# Design review: an antibody Fv against myosin-binding protein C

This site asks a binder to satisfy three kinds of chemistry in a small space: β-strand backbone that needs hydrogen-bond partners, aliphatic side chains that favor shelter from water, and exposed charges of both signs. The target is an Ig-like C2-type domain of mouse fast-type myosin-binding protein C. Every structure and binding effect described here is predicted by computation, and none is measured.

Target sequence: PKIHLDCSGKTSDNSIVVVAGNKLRLDVAITGEPPPTATWLRGDEVFTATEGRTHIEQRPDCSSFVIESAERSDEGRYTIKVTNPVGEDVASIFLRVVDV

Starting Fv: VH: EVQLVESGGGLVQPGGSLRLSCAASGFTFSNYYMNWVRQAPGKGLEWVGEIGSKSQGGTTHYAESVKGRFTISRDDSKNSLYLQMNSLKTEDTAVYYCARNDYAFIGGARIRDYNAPWGQGTTVTVSS VL: DIVMTQTPLSLSVTPGQPASISCKSSQSLLDSFGSTYLNWVLQKPGQSPQRLIYEASDRISGVPDRFSGSGSGTDFTLKISRVEAEDVGVYYCMQDYNGFTFGQGTKLEIK

Modelled complex:
């Protein structure tokens, strides 16, 4: 499987700044045969969505991580891991949350 | 803090040239599409053009009213966006704003952060 | 280019009464990820433009809940449930799907 996210950049170059209270979408295109399974992690733990505020949208060719209203506690590293029987791919982004 | 600051506005005669600059800070400039928007005195907002991120080919697109006369460029090493304006007309008199899209591309992924800053604007006056 | 058509171009509203502004795009503003690229922008007198609504219906943090956006595809509406004096200015719908293009603007005034 292959994530179409540039992981060759420095970690600091993969930071995203979001304003508290605003929405955030991370839309990741995925390829692979068989179609891979995507898992989102917060830090080292599998991410558990909170109904009404955060969710994951899964399709065979993409995975989207959605925060409807960002909170200061959302700041940190987010990782997507895609896996199929042939292998795996991993990519990470650091989310920074700021006030207006 | 995400900021965009325009500079380079001034008074110029019809047919003249002027180069505007926009200094960006507080985000990874190279990942974002950038835009120029203008507002003539007493008029509405008018898009001037865009330049894509380097990873998306750095392509430019322009409003019909400025095609062939204006050129948008960027220097990612200086976090700077530019607008070269040639063959200026009195109709080009406006406040010019630098504006960022609320989305970025990192590799093939699209990130929407819903933070689309605008600069404070720089005034261009084209008059005899 | 995507053309944005906005009506009305002017509104004069008694304080406390509702206001409604319509916006139509020449093509769908929905992308393949399910995002809608319709925004509402307010320019108050003497100020730079400020975004109020993104994704057709989502308020920017700090925008009062008396502002609401709705619509999909090509037809969009901004409503203000109870207009206040601080709401005066020019409202623009704007698409950011392909370039930035703006409606003509709706000037909101208090009677």

HC and LC mark the binder's heavy and light chains, each numbered sequentially. In the starting model, CDR-H3 pairs with a target strand through backbone hydrogen bonds from HC R110 to target D27 and from HC R112 to target R25. LC E55 and LC D58 form salt bridges with target K23. Each trial modifies the working design, meaning the best one so far.

## Trial 1: HC R110F and LC F33W

HC R110F with LC F33W is expected to weaken binding. In the working design, HC R110 forms a salt bridge with target D27, and LC F33 rests against target D27 and C62. The variant cannot be placed reliably. Either the lost charge or the bulkier ring could be responsible, and both mutations are dropped.

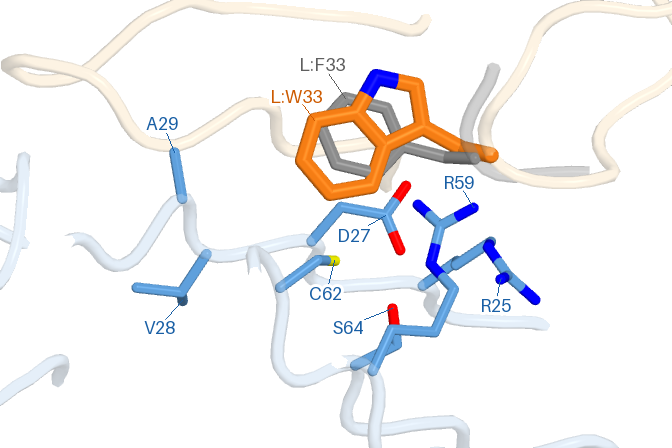
LC F33W near target R25, D27 and C62, with the old side chain gray, the new one orange and target residues blue. Dashes in these pictures mark polar contacts in a single prediction; some don't hold up in repeat predictions, and the text doesn't count them.

## Trial 2: LC S35L

Predicted affinity with LC S35L is greatly improved. This CDR-L1 position trades a hydrogen bond to target R25 for packing against it, suggesting that the arginine's long side chain suits a nonpolar neighbor. The gain comes despite lost contacts between HC A109 and target L5, HC I111 and target I93, and the LC F33 backbone and target R25. The leucine joins the working design.

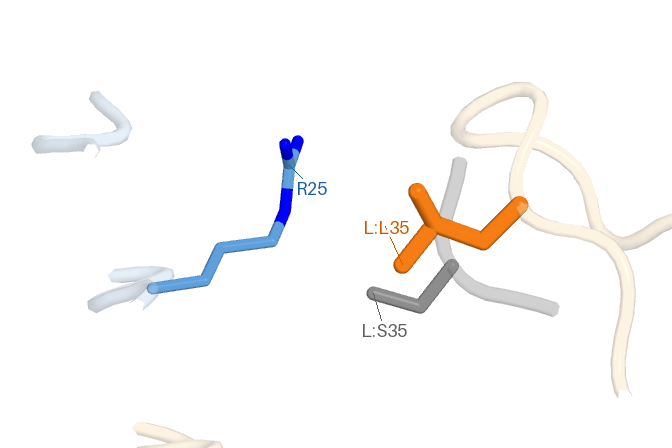
LC S35L beside target R25.

## Trial 3: HC D113N

For modelled binding, HC D113N is strongly detrimental. The CDR-H3 aspartate only grazes the target around V18 and K23, whereas asparagine hydrogen-bonds to the target V17 backbone. Elsewhere, the LC gains contacts with target K23, HC Y114 leaves target L24, and LC D58 approaches the like-charged target E68. These mixed changes do not explain so large a loss, though the aspartate's charge may matter. HC D113 stays.

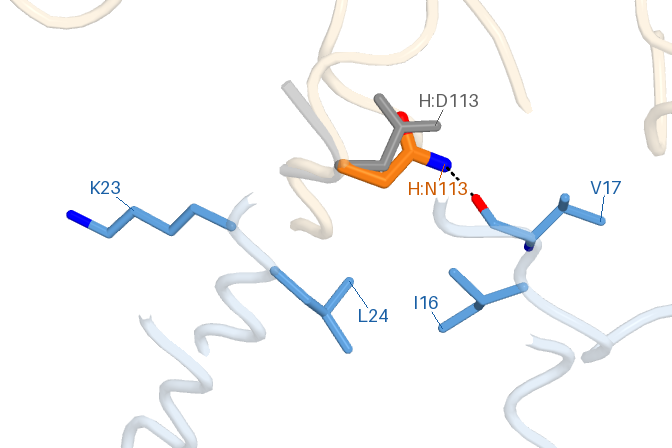
HC D113N with target I16, V17, K23 and L24.

## Trial 4: LC S61D

The LC S61D variant's computed affinity is far lower than the working design's. The CDR-L2 serine sits against G21 in a target loop, and the variant has no dependable bound structure. A carboxylate may be too large or too costly to desolvate there. The serine is retained.

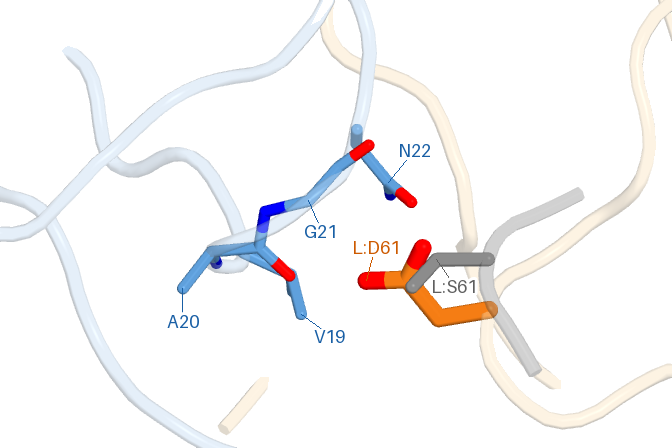
LC S61D laid onto the earlier design's pose, beside target V19, A20, G21 and N22.

## Trial 5: HC I111M

In the prediction, HC I111M seems to hurt binding badly. The CDR-H3 isoleucine nestles against target I16 and L26, while the methionine variant's placement is uncertain. Both residues are nonpolar, so the patch probably prefers isoleucine's compact, branched shape to a long, flexible chain. The mutation is discarded.

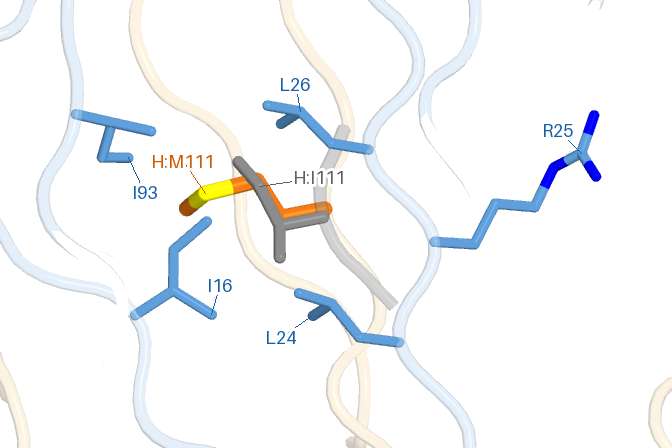
HC I111M among target I16, L24, L26 and I93.

## Trial 6: HC A109I

Relative to the working design, HC A109I makes the Fv a far better predicted binder. The CDR-H3 alanine touches target V28 and shares a backbone hydrogen bond with target H4. Isoleucine instead reaches across target L26, V28, A91, S92 and I93.

The pose shifts with it. HC I106 moves from target L5 to I93, HC I111 regains target I93, and HC R112 settles against target R25. HC G108 loses its backbone bond to target H4, while HC R110 moves clear of the positive target R25. Fuller burial of the nonpolar surface between strands plausibly outweighs the lost hydrogen bonds. The isoleucine is carried forward.

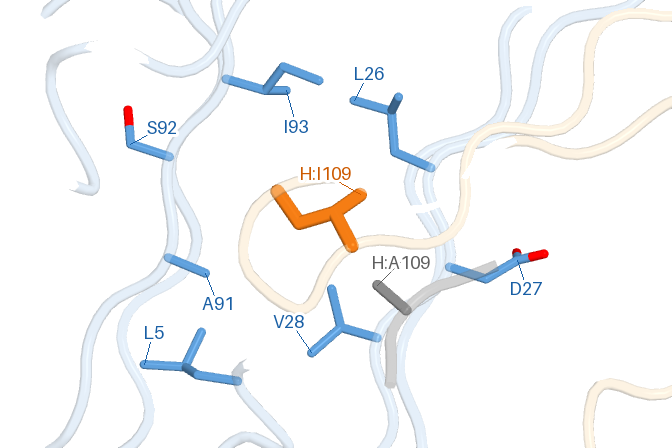
HC A109I with target L26, V28, A91, S92 and I93.

## Trial 7: HC N115P

HC N115P is expected to weaken binding. This CDR-H3 asparagine lies against target V19 and N22, hydrogen-bonding to N22 and to the V19 backbone. Proline has no hydrogen-bond donor and keeps no consistent contact. The LC also loses contacts with target K23 and G21, so the asparagine may steady this end of the interface. It stays in place.

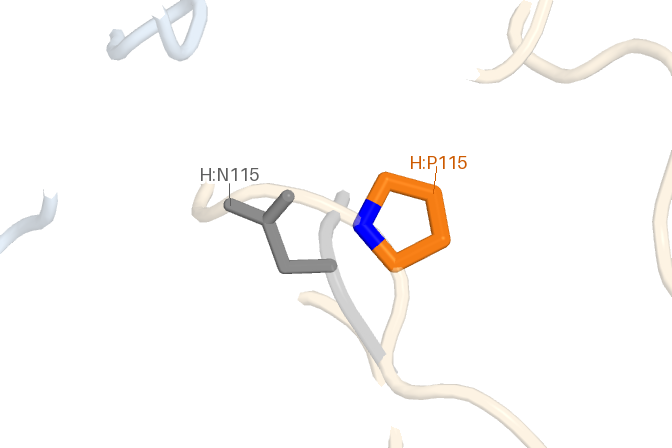
HC N115P, with the old binder laid onto the new pose and no target residue near enough to draw.

## Trial 8: HC R112I and HC N115D

Predicted affinity with HC R112I and HC N115D is compromised. HC I112 preserves the backbone bond and packing with target R25. HC D115 loses the asparagine's hydrogen bonds and only brushes target N22. HC D113 and Y114 pick up bonds to that residue, but LC Y54 and E55 lose contacts with target K23. The missing amide donor is a plausible cause, although neither mutation is isolated. Neither is kept.

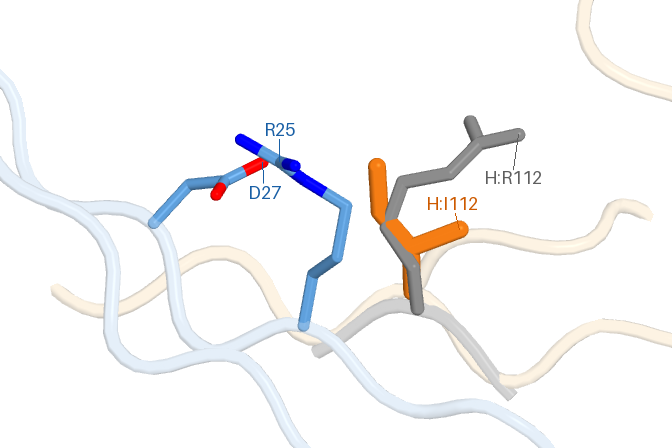
HC R112I beside target R25 and D27.

## Trial 9: HC S55A and LC D58Y

For computed binding, HC S55A with LC D58Y is about neutral. In CDR-L2, tyrosine replaces the salt bridge to target K23 with packing on that lysine and hydrogen bonds to target K23 and E68, possibly an even exchange. In CDR-H2, alanine skims target D6 where serine had no lasting contact. HC N115 also loses its packing against target N22. The working design is unchanged.

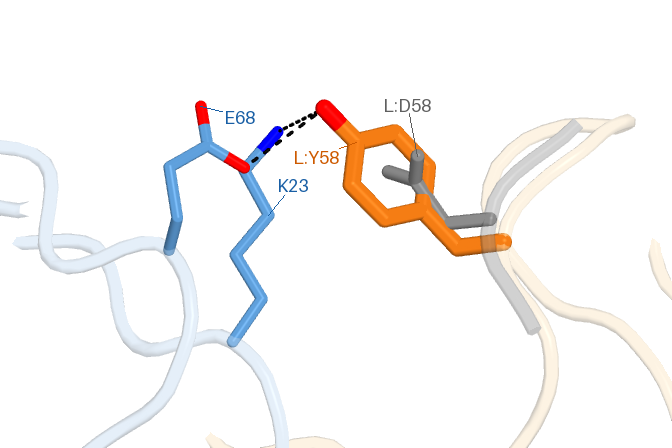
LC D58Y with target K23 and E68.

## Trial 10: HC I109H

The HC I109H variant's modelled affinity is far below the working design's. The isoleucine spans the patch around target L26, V28 and I93, and with histidine no convincing complex emerges. Given alanine's showing, this position seems to need nonpolar bulk, which a flat, polar imidazole supplies poorly. HC I109 remains.

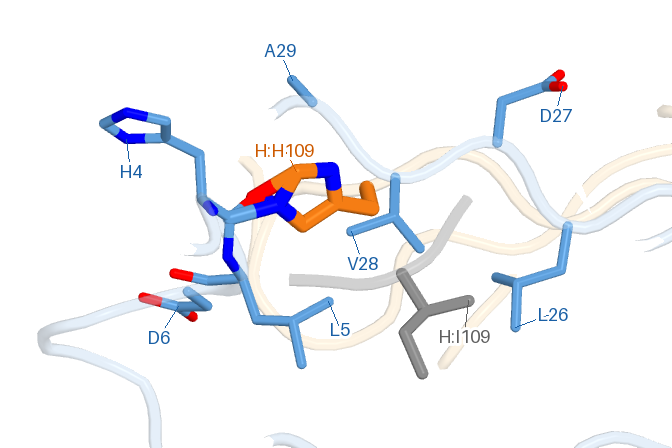
HC I109H near target H4, L5, L26 and V28.

## Trial 11: HC N31M

By prediction, HC N31M seems binding-neutral. In CDR-H1, methionine turns a glancing contact with target I16 into steady packing. The added burial may be too modest to repay the cost of ordering a flexible side chain. The mutation is not adopted.

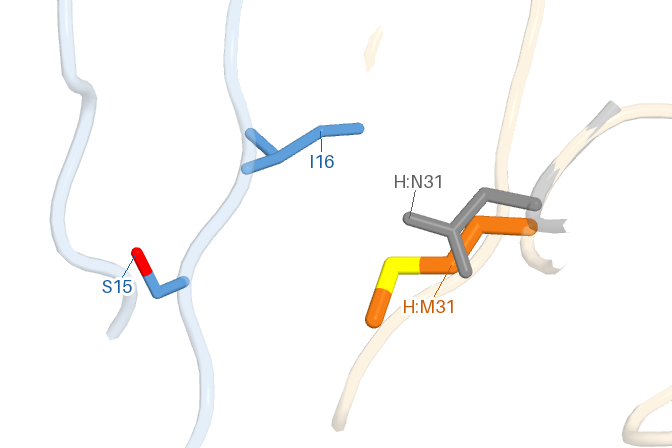
HC N31M beside target S15 and I16.

## Trial 12: LC F33M

Relative to the working design, LC F33M gives a poorer predicted binder. The CDR-L1 phenylalanine covers target D27, V28, A29 and C62, while methionine reaches only D27 and C62. A broad, rigid ring seems to fit this strand surface better than a narrow chain, and the phenylalanine is retained.

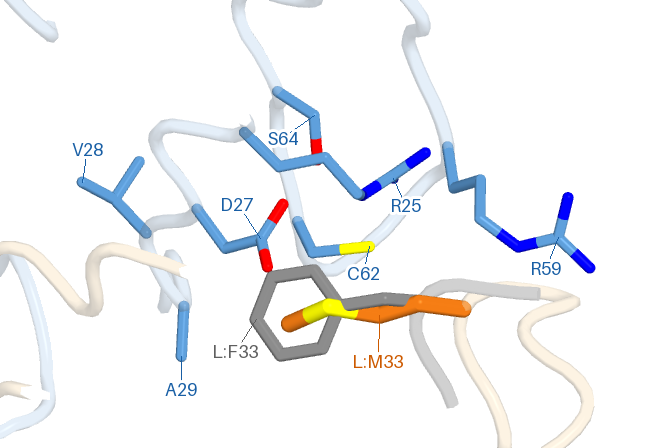
LC F33M with target D27, V28, A29 and C62.

## Trial 13: HC T28N and HC F105Y

HC T28N with HC F105Y is expected to improve binding. The CDR-H1 threonine hardly reaches target I16 and V17, whereas asparagine leans on I16 and hydrogen-bonds to the V17 backbone. In CDR-H3, neither ring at HC position 105 holds a target contact. The contacts point toward HC N28, but the trial cannot separate it from an indirect effect of the tyrosine. Both enter the working design.

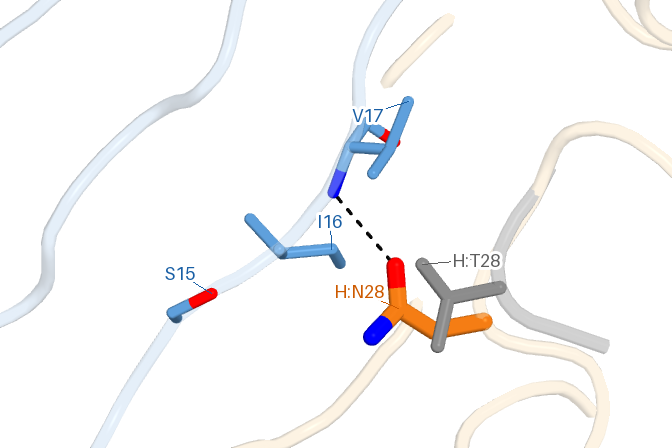
HC T28N alongside target S15, I16 and V17.

## Trial 14: HC G107W and HC D113V

Computed affinity with HC G107W and HC D113V is severely compromised. The CDR-H3 glycine lies lightly against target N14 and A91, and tryptophan presses on target T11 and N14. Valine keeps the aspartate's contact with target V18. Although HC Y114 gains contacts with target K23 and R25, HC I109 loses target S92 and I93, and HC I111 also loses target I93. The indole may lift the loop, or the loop may need its aspartate, as trial 3 suggests. Both mutations are dropped.

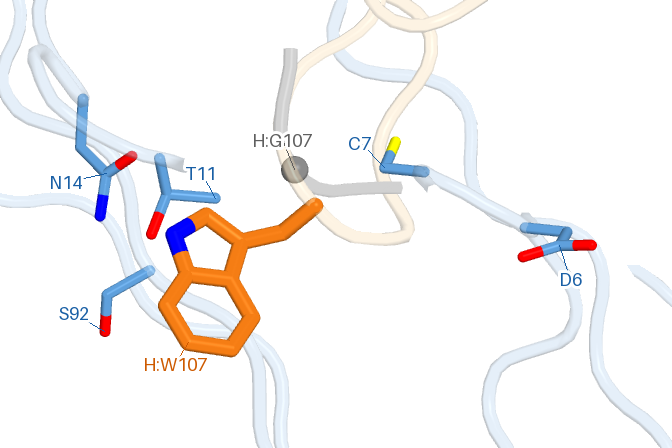
HC G107W near target T11, N14 and S92.

## Trial 15: HC N28D and LC S32E

For predicted binding, HC N28D with LC S32E is roughly neutral. HC D28 keeps the packing on target I16 and the bond to the target V17 backbone. In CDR-L1, glutamate stays at the fringe of target R59 and C62, as serine does. Neither new charge forms a salt bridge, which may explain the result. The pair is not carried forward.

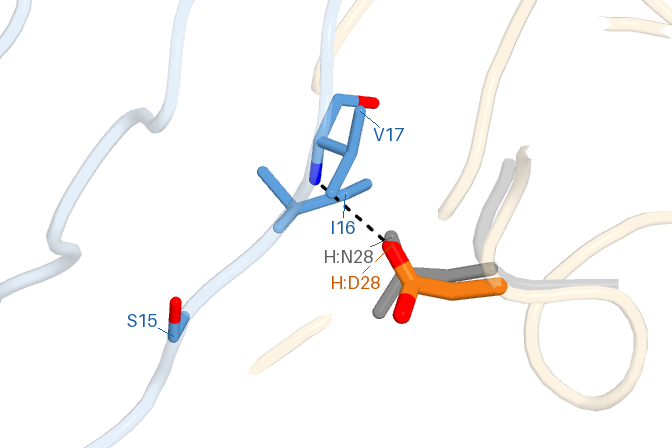
HC N28D alongside target S15, I16 and V17.

## Trial 16: HC R112Y

The HC R112Y variant's modelled affinity is about the same as the working design's. Tyrosine retains the backbone bond and packing with target R25, as isoleucine does in trial 8. This CDR-H3 position probably contributes mainly through its backbone. The arginine stays.

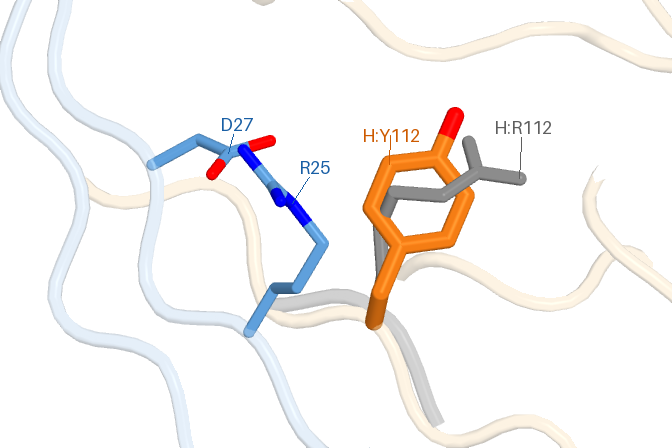
HC R112Y beside target R25 and D27.

## The resulting design: HC T28N, F105Y and A109I with LC S35L

The best design is the one from trial 13. It is predicted to bind far better than the starting Fv, and its interface is modelled with confidence.

Final Fv: VH: EVQLVESGGGLVQPGGSLRLSCAASGFNFSNYYMNWVRQAPGKGLEWVGEIGSKSQGGTTHYAESVKGRFTISRDDSKNSLYLQMNSLKTEDTAVYYCARNDYAYIGGIRIRDYNAPWGQGTTVTVSS VL: DIVMTQTPLSLSVTPGQPASISCKSSQSLLDSFGLTYLNWVLQKPGQSPQRLIYEASDRISGVPDRFSGSGSGTDFTLKISRVEAEDVGVYYCMQDYNGFTFGQGTKLEIK

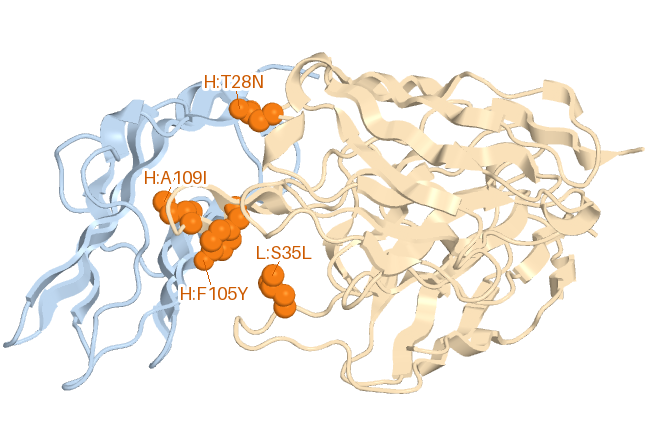
The whole final complex, with the target pale blue, the binder pale orange and side chains that differ from the start as orange spheres.

## What this target wants from a binder

The predictions favor a CDR-H3 that pairs its backbone with target R25 and D27 through HC positions 112 and 110, with HC R110 adding a salt bridge. Branched aliphatic side chains at HC I106, I109 and I111 cover the nonpolar surface of target I16, L26, V28 and I93.

Around that core, they favor leucine at LC 35 against target R25, a phenyl ring at LC 33, an amide at HC 115 and aspartate at HC 113, whose role remains unexplained. Asparagine or aspartate at HC 28 reaches the target V17 backbone, and LC Y54, E55 and D58 engage target K23. HC 31, HC 112 and LC 58 appear to allow some variation.

The predictions argue against methionine at HC 111, histidine at HC 109, proline at HC 115 and aspartate at LC 61. They also caution against gaining peripheral contacts at the expense of the isoleucine packing, since an added contact alone often brings no gain in predicted binding.